Editing a nanobody against a bacterial NUDIX protein

Our target is a bacterial NUDIX domain-containing protein: MSETHTEARAATRDLVAAIDPLDDTEARHRAQVLDWIDSGAPLWRTAKPATPPMHLVSYAVVIDPAVEHALLVDHRLAGLWLPTGGHIEPGEHPTTTARRELAEELGIHPDPHHAFGDQPVLVTVTETVGDVTTHHDVSLWYAFTTPTDTEIRPDRGEFADTCWWPIEQITHGPGTRFDPHLPRFLAKLVGGAA

Our starting nanobody, numbered sequentially along its chain, is: QVQLVESGGGLVQAGGSLRLSCAVSGRTDSIHAVGWFRQAPGKEREFVAGIFWDGGRTYVADSAKGRFTISRDNAKNSVYLQMDSLKPEDTALYYCAANVPQGYSRIDDESDYKYWGQGTQVTVSS

Predicted complex (target, then binder):
Amino acid sequence: MSETHTEARAATRDLVAAIDPLDDTEARHRAQVLDWIDSGAPLWRTAKPATPPMHLVSYAVVIDPAVEHALLVDHRLAGLWLPTGGHIEPGEHPTTTARRELAEELGIHPDPHHAFGDQPVLVTVTETVGDVTTHHDVSLWYAFTTPTDTEIRPDRGEFADTCWWPIEQITHGPGTRFDPHLPRFLAKLVGGAA
Amino acid sequence: QVQLVESGGGLVQAGGSLRLSCAVSGRTDSIHAVGWFRQAPGKEREFVAGIFWDGGRTYVADSAKGRFTISRDNAKNSVYLQMDSLKPEDTALYYCAANVPQGYSRIDDESDYKYWGQGTQVTVSS
């Protein structure tokens, strides 16, 4: 393992360790992730779809300055309204991933939300049980801010549409259209921003 | 728990048609998408077509585009794969599978599918 990878592991561990859990679910996910990092396991995906089977993802959730809307993409192949995000590359800091994905997928460079800055708002572990193997996405969820009139240049091949969703509709509406952790992220962000 | 049972496979001449059915039962309210995959002898399993459970948007692999159509009967909780203009290279064991909503899971990625049927054989003779 390179010195760069050792530094990136330590930085990621410190970010996760500094998370104040929202609920019992996040407390379990945080503990699971810290144990995983401390085991010496590889953290970064090196081959599609899921090699290694547990690996880091960064979500970049863009909100307006009033914390009333979230910018989401209608991802064609996922069939969900999702924040921008992607796999963290070997040795990459999770915030660097978040900014890179925002620029590549939406053509924007928003500022980190002041309440959290470069600290992730939420950590989640999502398990997929496949036919042959089980894999896990370890997601670090970041908050960014930009005005709702910011020009968006989405990748139309991957996304059918973009939309500034009222946060109220995400947290209190039918939840089958979103990542199941998005309402939890938004609740934590709103409580922390107050 | 979700159970998936395929039917409609068989032997057909090149240029012919078959319709596969996938009967979906159990906790169908947890399903996000149903996909059809196929595996020919000695090859890796590959995506054929998928349909999102709500809204009915479909995605068809390039190898099947224009020849295969996927559809759903909401009243019967059944998903169909209509296969037209069949070729010998379409010979395979065809599986239906279901996934649940989660993050960046993809309708065309078999590793994102939790529930699998046992498969139905399609054989296309020249």

Every structure and every effect on binding here is a computational prediction, not a measurement.

1. We begin with F52Y+Y113F. Nanobody F52, in CDR2, rests on target A78 and G79, while Y113, in CDR3, only grazes target V129 to D131. Honestly, the prediction looks like a step backward. Y52 hydrogen-bonds to the backbone of target R76, L77 and G79, and F113 stays peripheral. The extra bonds don't explain the decline, and we cannot separate the two edits.

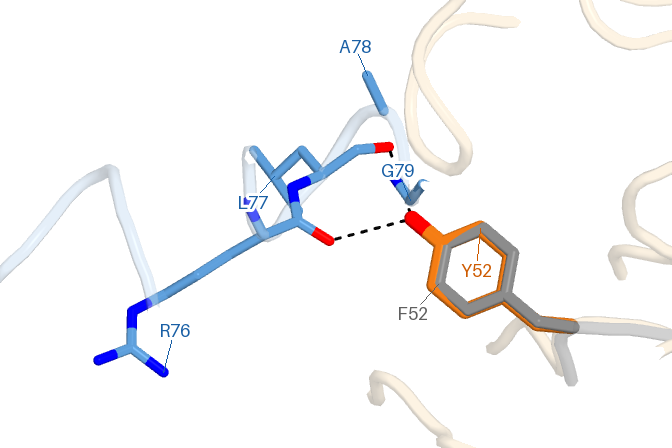
F52Y beside target R76 to G79, with the old side chain gray, the new one orange and target residues blue. Dashes in these pictures mark polar contacts in a single prediction; the discussion ignores those that don't recur across predictions.

2. Next is F52M alone, replacing the ring that lies against target A78 and G79. The predicted effect on binding is unfavorable. Methionine keeps only G79, and the nanobody's CDR3 loses packing against target H75, L80 and L82. A flat ring may seat this loop better than a flexible chain does.

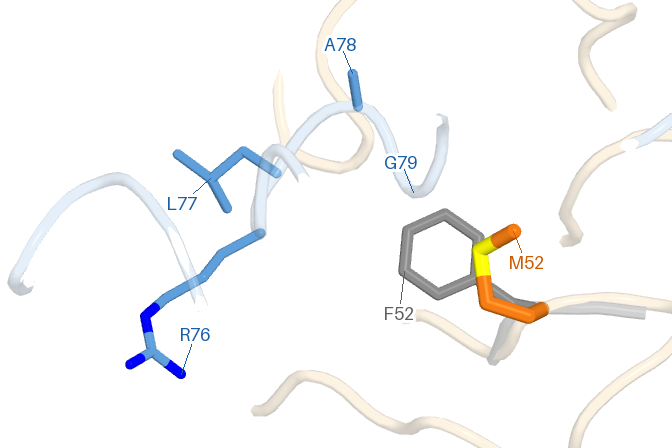
F52M with target R76 to G79.

3. Now take Y104R+S111D, both in CDR3. Y104 packs against target Y59, H75 and L82 and hydrogen-bonds to the backbone of P83 and G85; S111 touches target P49. The computed verdict is beneficial, and this candidate becomes the current lead. R104 keeps those backbone bonds and adds a salt bridge to target E105, while D111 makes only glancing contact. The charge pairing is the likely reason, though neither edit is tested alone.

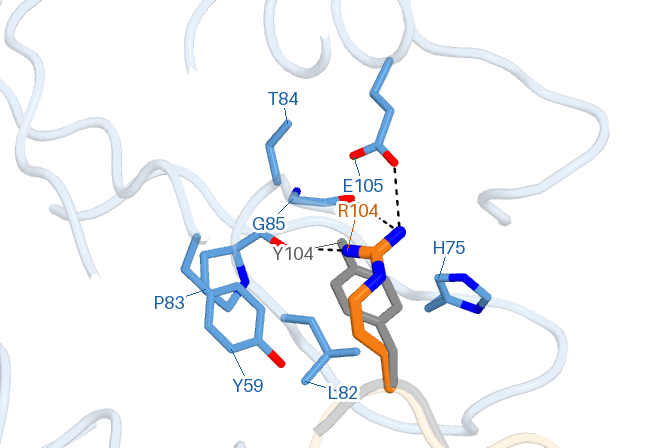
Y104R among target Y59, H75, L82, P83, G85 and E105.

4. On that lead we try Q102P+G103R. In CDR3, Q102 leans on target T126, and G103 skims target residues including L80, L82 and D179. What this does to predicted binding is reduce it sharply. R103 reaches target T126, D179 and P180, but P102 hardly engages. Adding a proline while removing a glycine may restrict the loop's backbone too much.

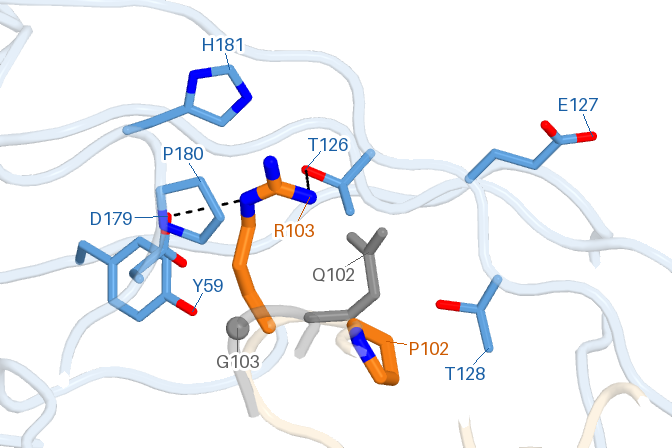
Q102P+G103R near target T126 to T128, D179 and P180.

5. F52M returns, now on the current lead, where F52 still covers target A78 and G79. This one looks like a big step backward in the model. No reliable bound arrangement emerges, so we have no new contacts to read. In both backgrounds, methionine seems a poor substitute for the ring.

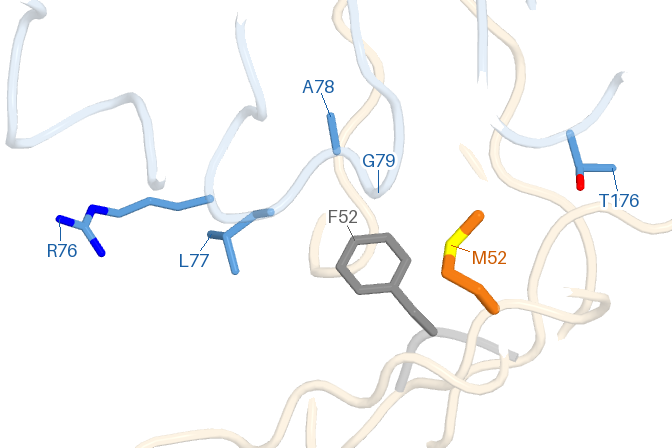
F52M beside target R76 to G79 and T176.

6. Consider Q102R, at the CDR3 glutamine that touches target T126. Its predicted effect is favorable, so it joins Y104R+S111D in the current lead. R102 packs against target L80 and T176 and hydrogen-bonds to the T176 backbone, while nanobody P101 settles on target T128. Arginine's length probably lets it span two target segments, with its tip donating the bond.

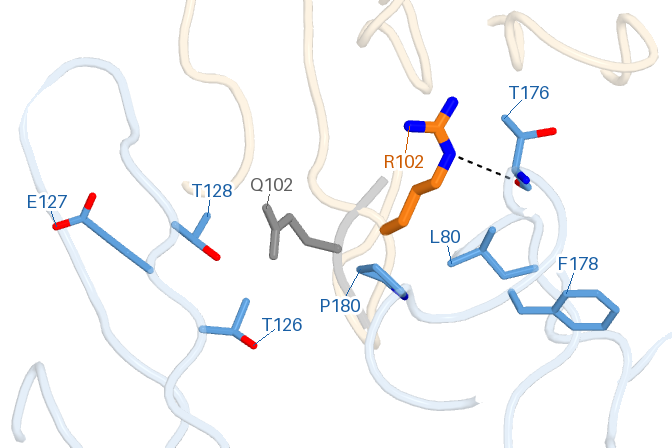
Q102R near target L80, T128 and T176.

7. Our next candidate is D54E+P101D. In the current lead, D54 of CDR2 hydrogen-bonds to target T176, and P101 of CDR3 sits against target T128. The computed verdict is strongly detrimental. The model cannot place the nanobody with confidence, and this pair alone cannot tell us which edit is responsible.

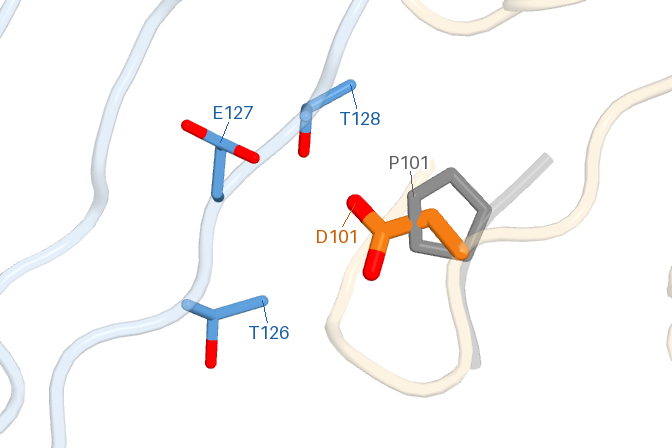
P101D, overlaid on the earlier pose, beside target T126 to T128.

8. Here is P101D by itself, removing the proline from target T128. Relative to the current lead, predicted binding falls steeply. Again there is no dependable pose, so this edit is enough to account for the previous result. Proline may both brace CDR3 and supply a small nonpolar surface, and aspartate offers neither.

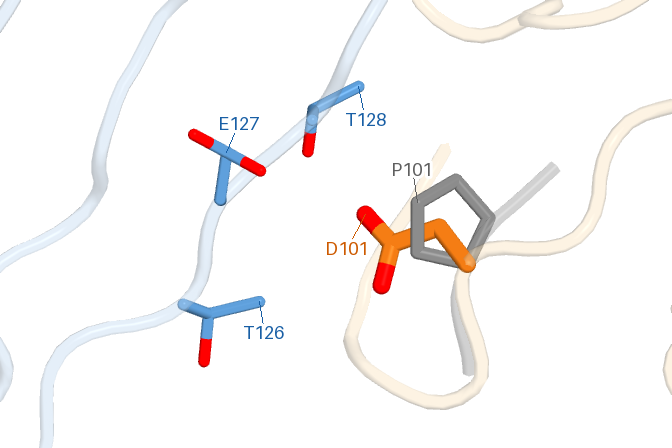
P101D alone, overlaid on the earlier pose, with target T126 to T128.

9. We turn to D54M, at the aspartate bonded to target T176. Honestly, the modelled mutant looks like a major step backward. M54 finds no stable partner, nanobody R102 leaves target L80, and nanobody D112 loses target T128 and H135. The aspartate's hydrogen bond may help hold the wider interface in register.

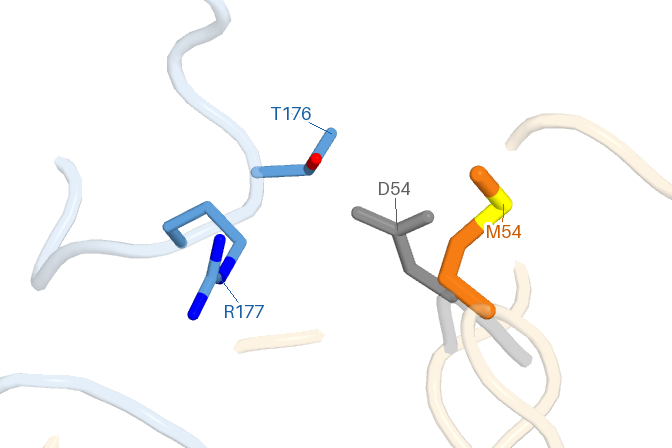
D54M near target T176 and R177.

10. Then comes D112S, in CDR3, where the aspartate packs on target T128 and hydrogen-bonds to H135. The predicted effect is essentially null, and we keep the current lead. Serine only brushes the target, but nanobody S105 gains a hydrogen bond to target T128. Either that compensates, or the H135 bond contributes little.

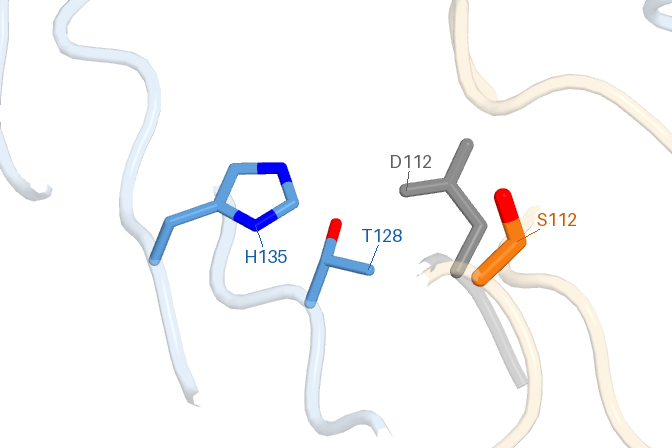
D112S with target T128 and H135.

11. Now we pair D54E+S105I. D54 has its bond to target T176, and S105, in CDR3, lightly touches target L77, A78 and T128. The computed verdict is detrimental. E54 keeps the bond and I105 adds no real packing, while nanobody P101 loses target T128 and R102 loses L80 and its T176 backbone bond. Either larger side chain could be nudging CDR3 out of place.

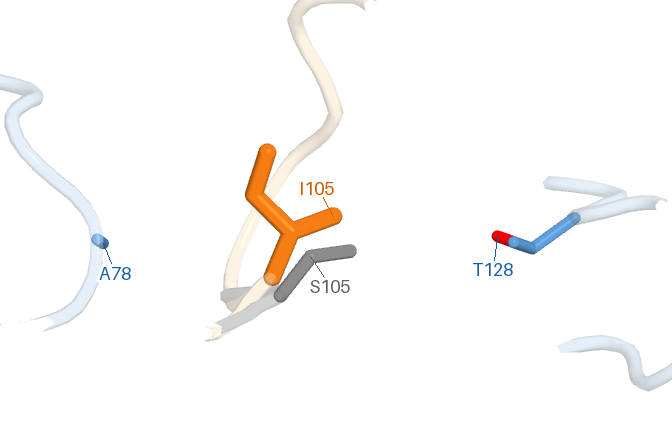
S105I near target A78 and T128.

12. D54R+R57S changes both charges in this stretch of CDR2. D54 bonds to target T176, and R57 forms a salt bridge with target D74. The pair is expected to reduce binding severely. No trustworthy complex appears. Serine cannot make the salt bridge and arginine reverses the charge at 54, so either could be responsible.

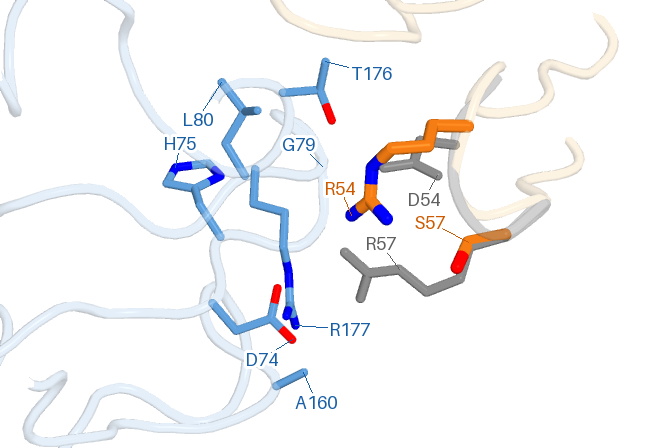
D54R+R57S, overlaid on the earlier pose, near target D74, T176 and R177.

13. Next we take R57T+Y113A. R57 pairs with target D74, and Y113 now makes a backbone-to-backbone hydrogen bond with target D131. In the model, this looks like a large step backward, with no convincing pose. Alanine could in principle keep a backbone bond, so suspicion falls on the lost salt bridge, but losing the tyrosine ring may matter too.

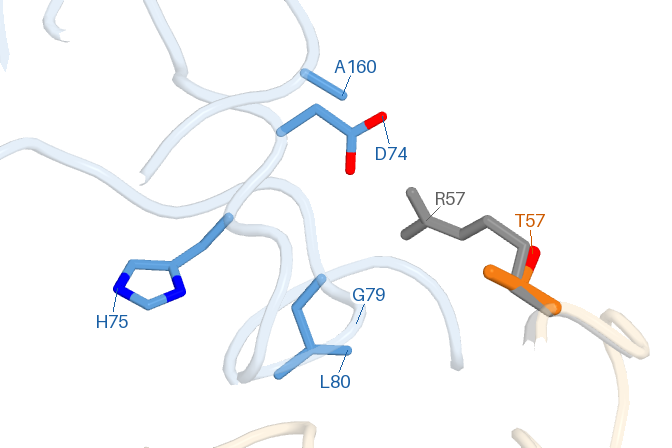
R57T, overlaid on the earlier pose, near target D74, H75 and L80.

14. With F52D+Y113F, we edit the ring covering target L77, A78 and G79, and the tyrosine whose backbone meets target D131. The predicted effect is strongly unfavorable, and the nanobody's placement becomes uncertain. A charge against that nonpolar patch seems the likelier cause, although Y113F is never tested alone.

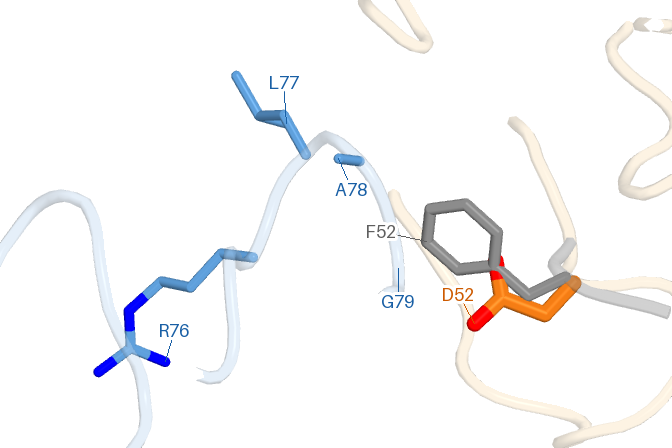
F52D, overlaid on the earlier pose, beside target R76 to G79.

15. P101E takes us back to the proline resting on target T128. The computed verdict is heavily detrimental, and no credible pose results. Glutamate's extra reach does not rescue what aspartate lost, which could reflect either the charge or the missing ring.

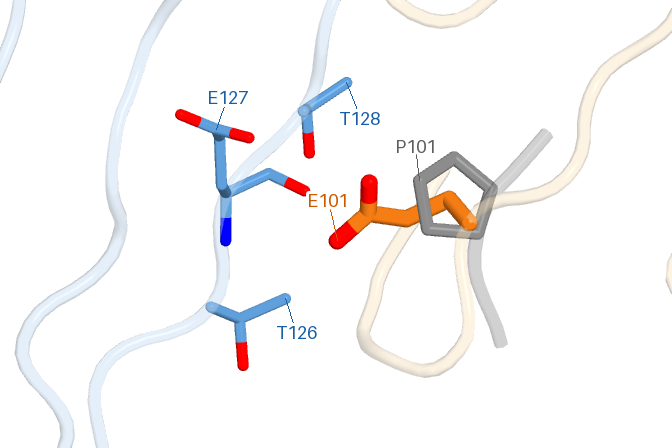
P101E, overlaid on the earlier pose, with target T126 to T128.

16. P101Q puts a neutral amide in place of that same proline against target T128. It reduces predicted binding drastically, again without a settled pose. So charge alone cannot be the explanation. All three replacements are polar and flexible, suggesting that proline's rigidity, its nonpolar packing or both are what count.

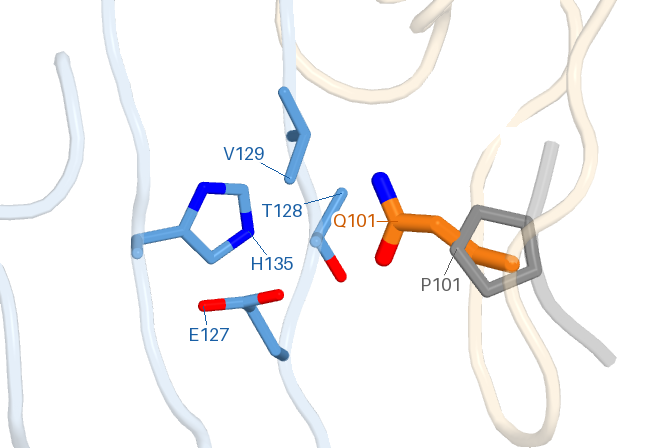
P101Q, overlaid on the earlier pose, near target E127, T128, V129 and H135.

The best design overall is candidate 6, carrying Q102R+Y104R+S111D. It has a confidently modelled interface and is predicted to bind far better than the start. Its sequence is: QVQLVESGGGLVQAGGSLRLSCAVSGRTDSIHAVGWFRQAPGKEREFVAGIFWDGGRTYVADSAKGRFTISRDNAKNSVYLQMDSLKPEDTALYYCAANVPRGRSRIDDEDDYKYWGQGTQVTVSS

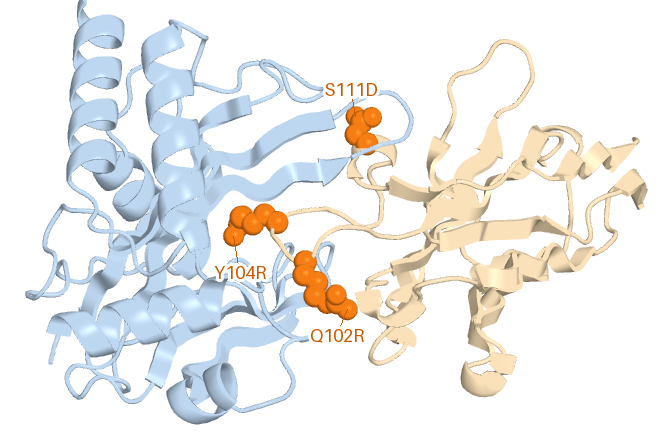
The whole final complex, with the target pale blue, the nanobody pale orange and the changed side chains as orange spheres.

So what does this target want? In CDR3, the predictions favor long, positive side chains at two places: R102 reaching target L80 and T176, and R104, which arrives together with D111, pairing with target E105. They favor proline at nanobody 101, against target T128. In CDR2, they favor phenylalanine at 52 over target L77 to G79, aspartate at 54 bonding to target T176 and, on less direct evidence, arginine at 57 facing target D74.

Around those positions, nanobody H32, Y59 and R106 to D108 hold the target's L77 to L80 stretch, while R45, Y113, K114 and W116 engage target V129 and D131, though none is tested individually. Nanobody 112 tolerates serine. The predictions argue against polar replacements for P101, methionine at 52 or 54, and Q102P+G103R. They also caution us against trusting an added hydrogen bond, since a design can gain several and still fare worse.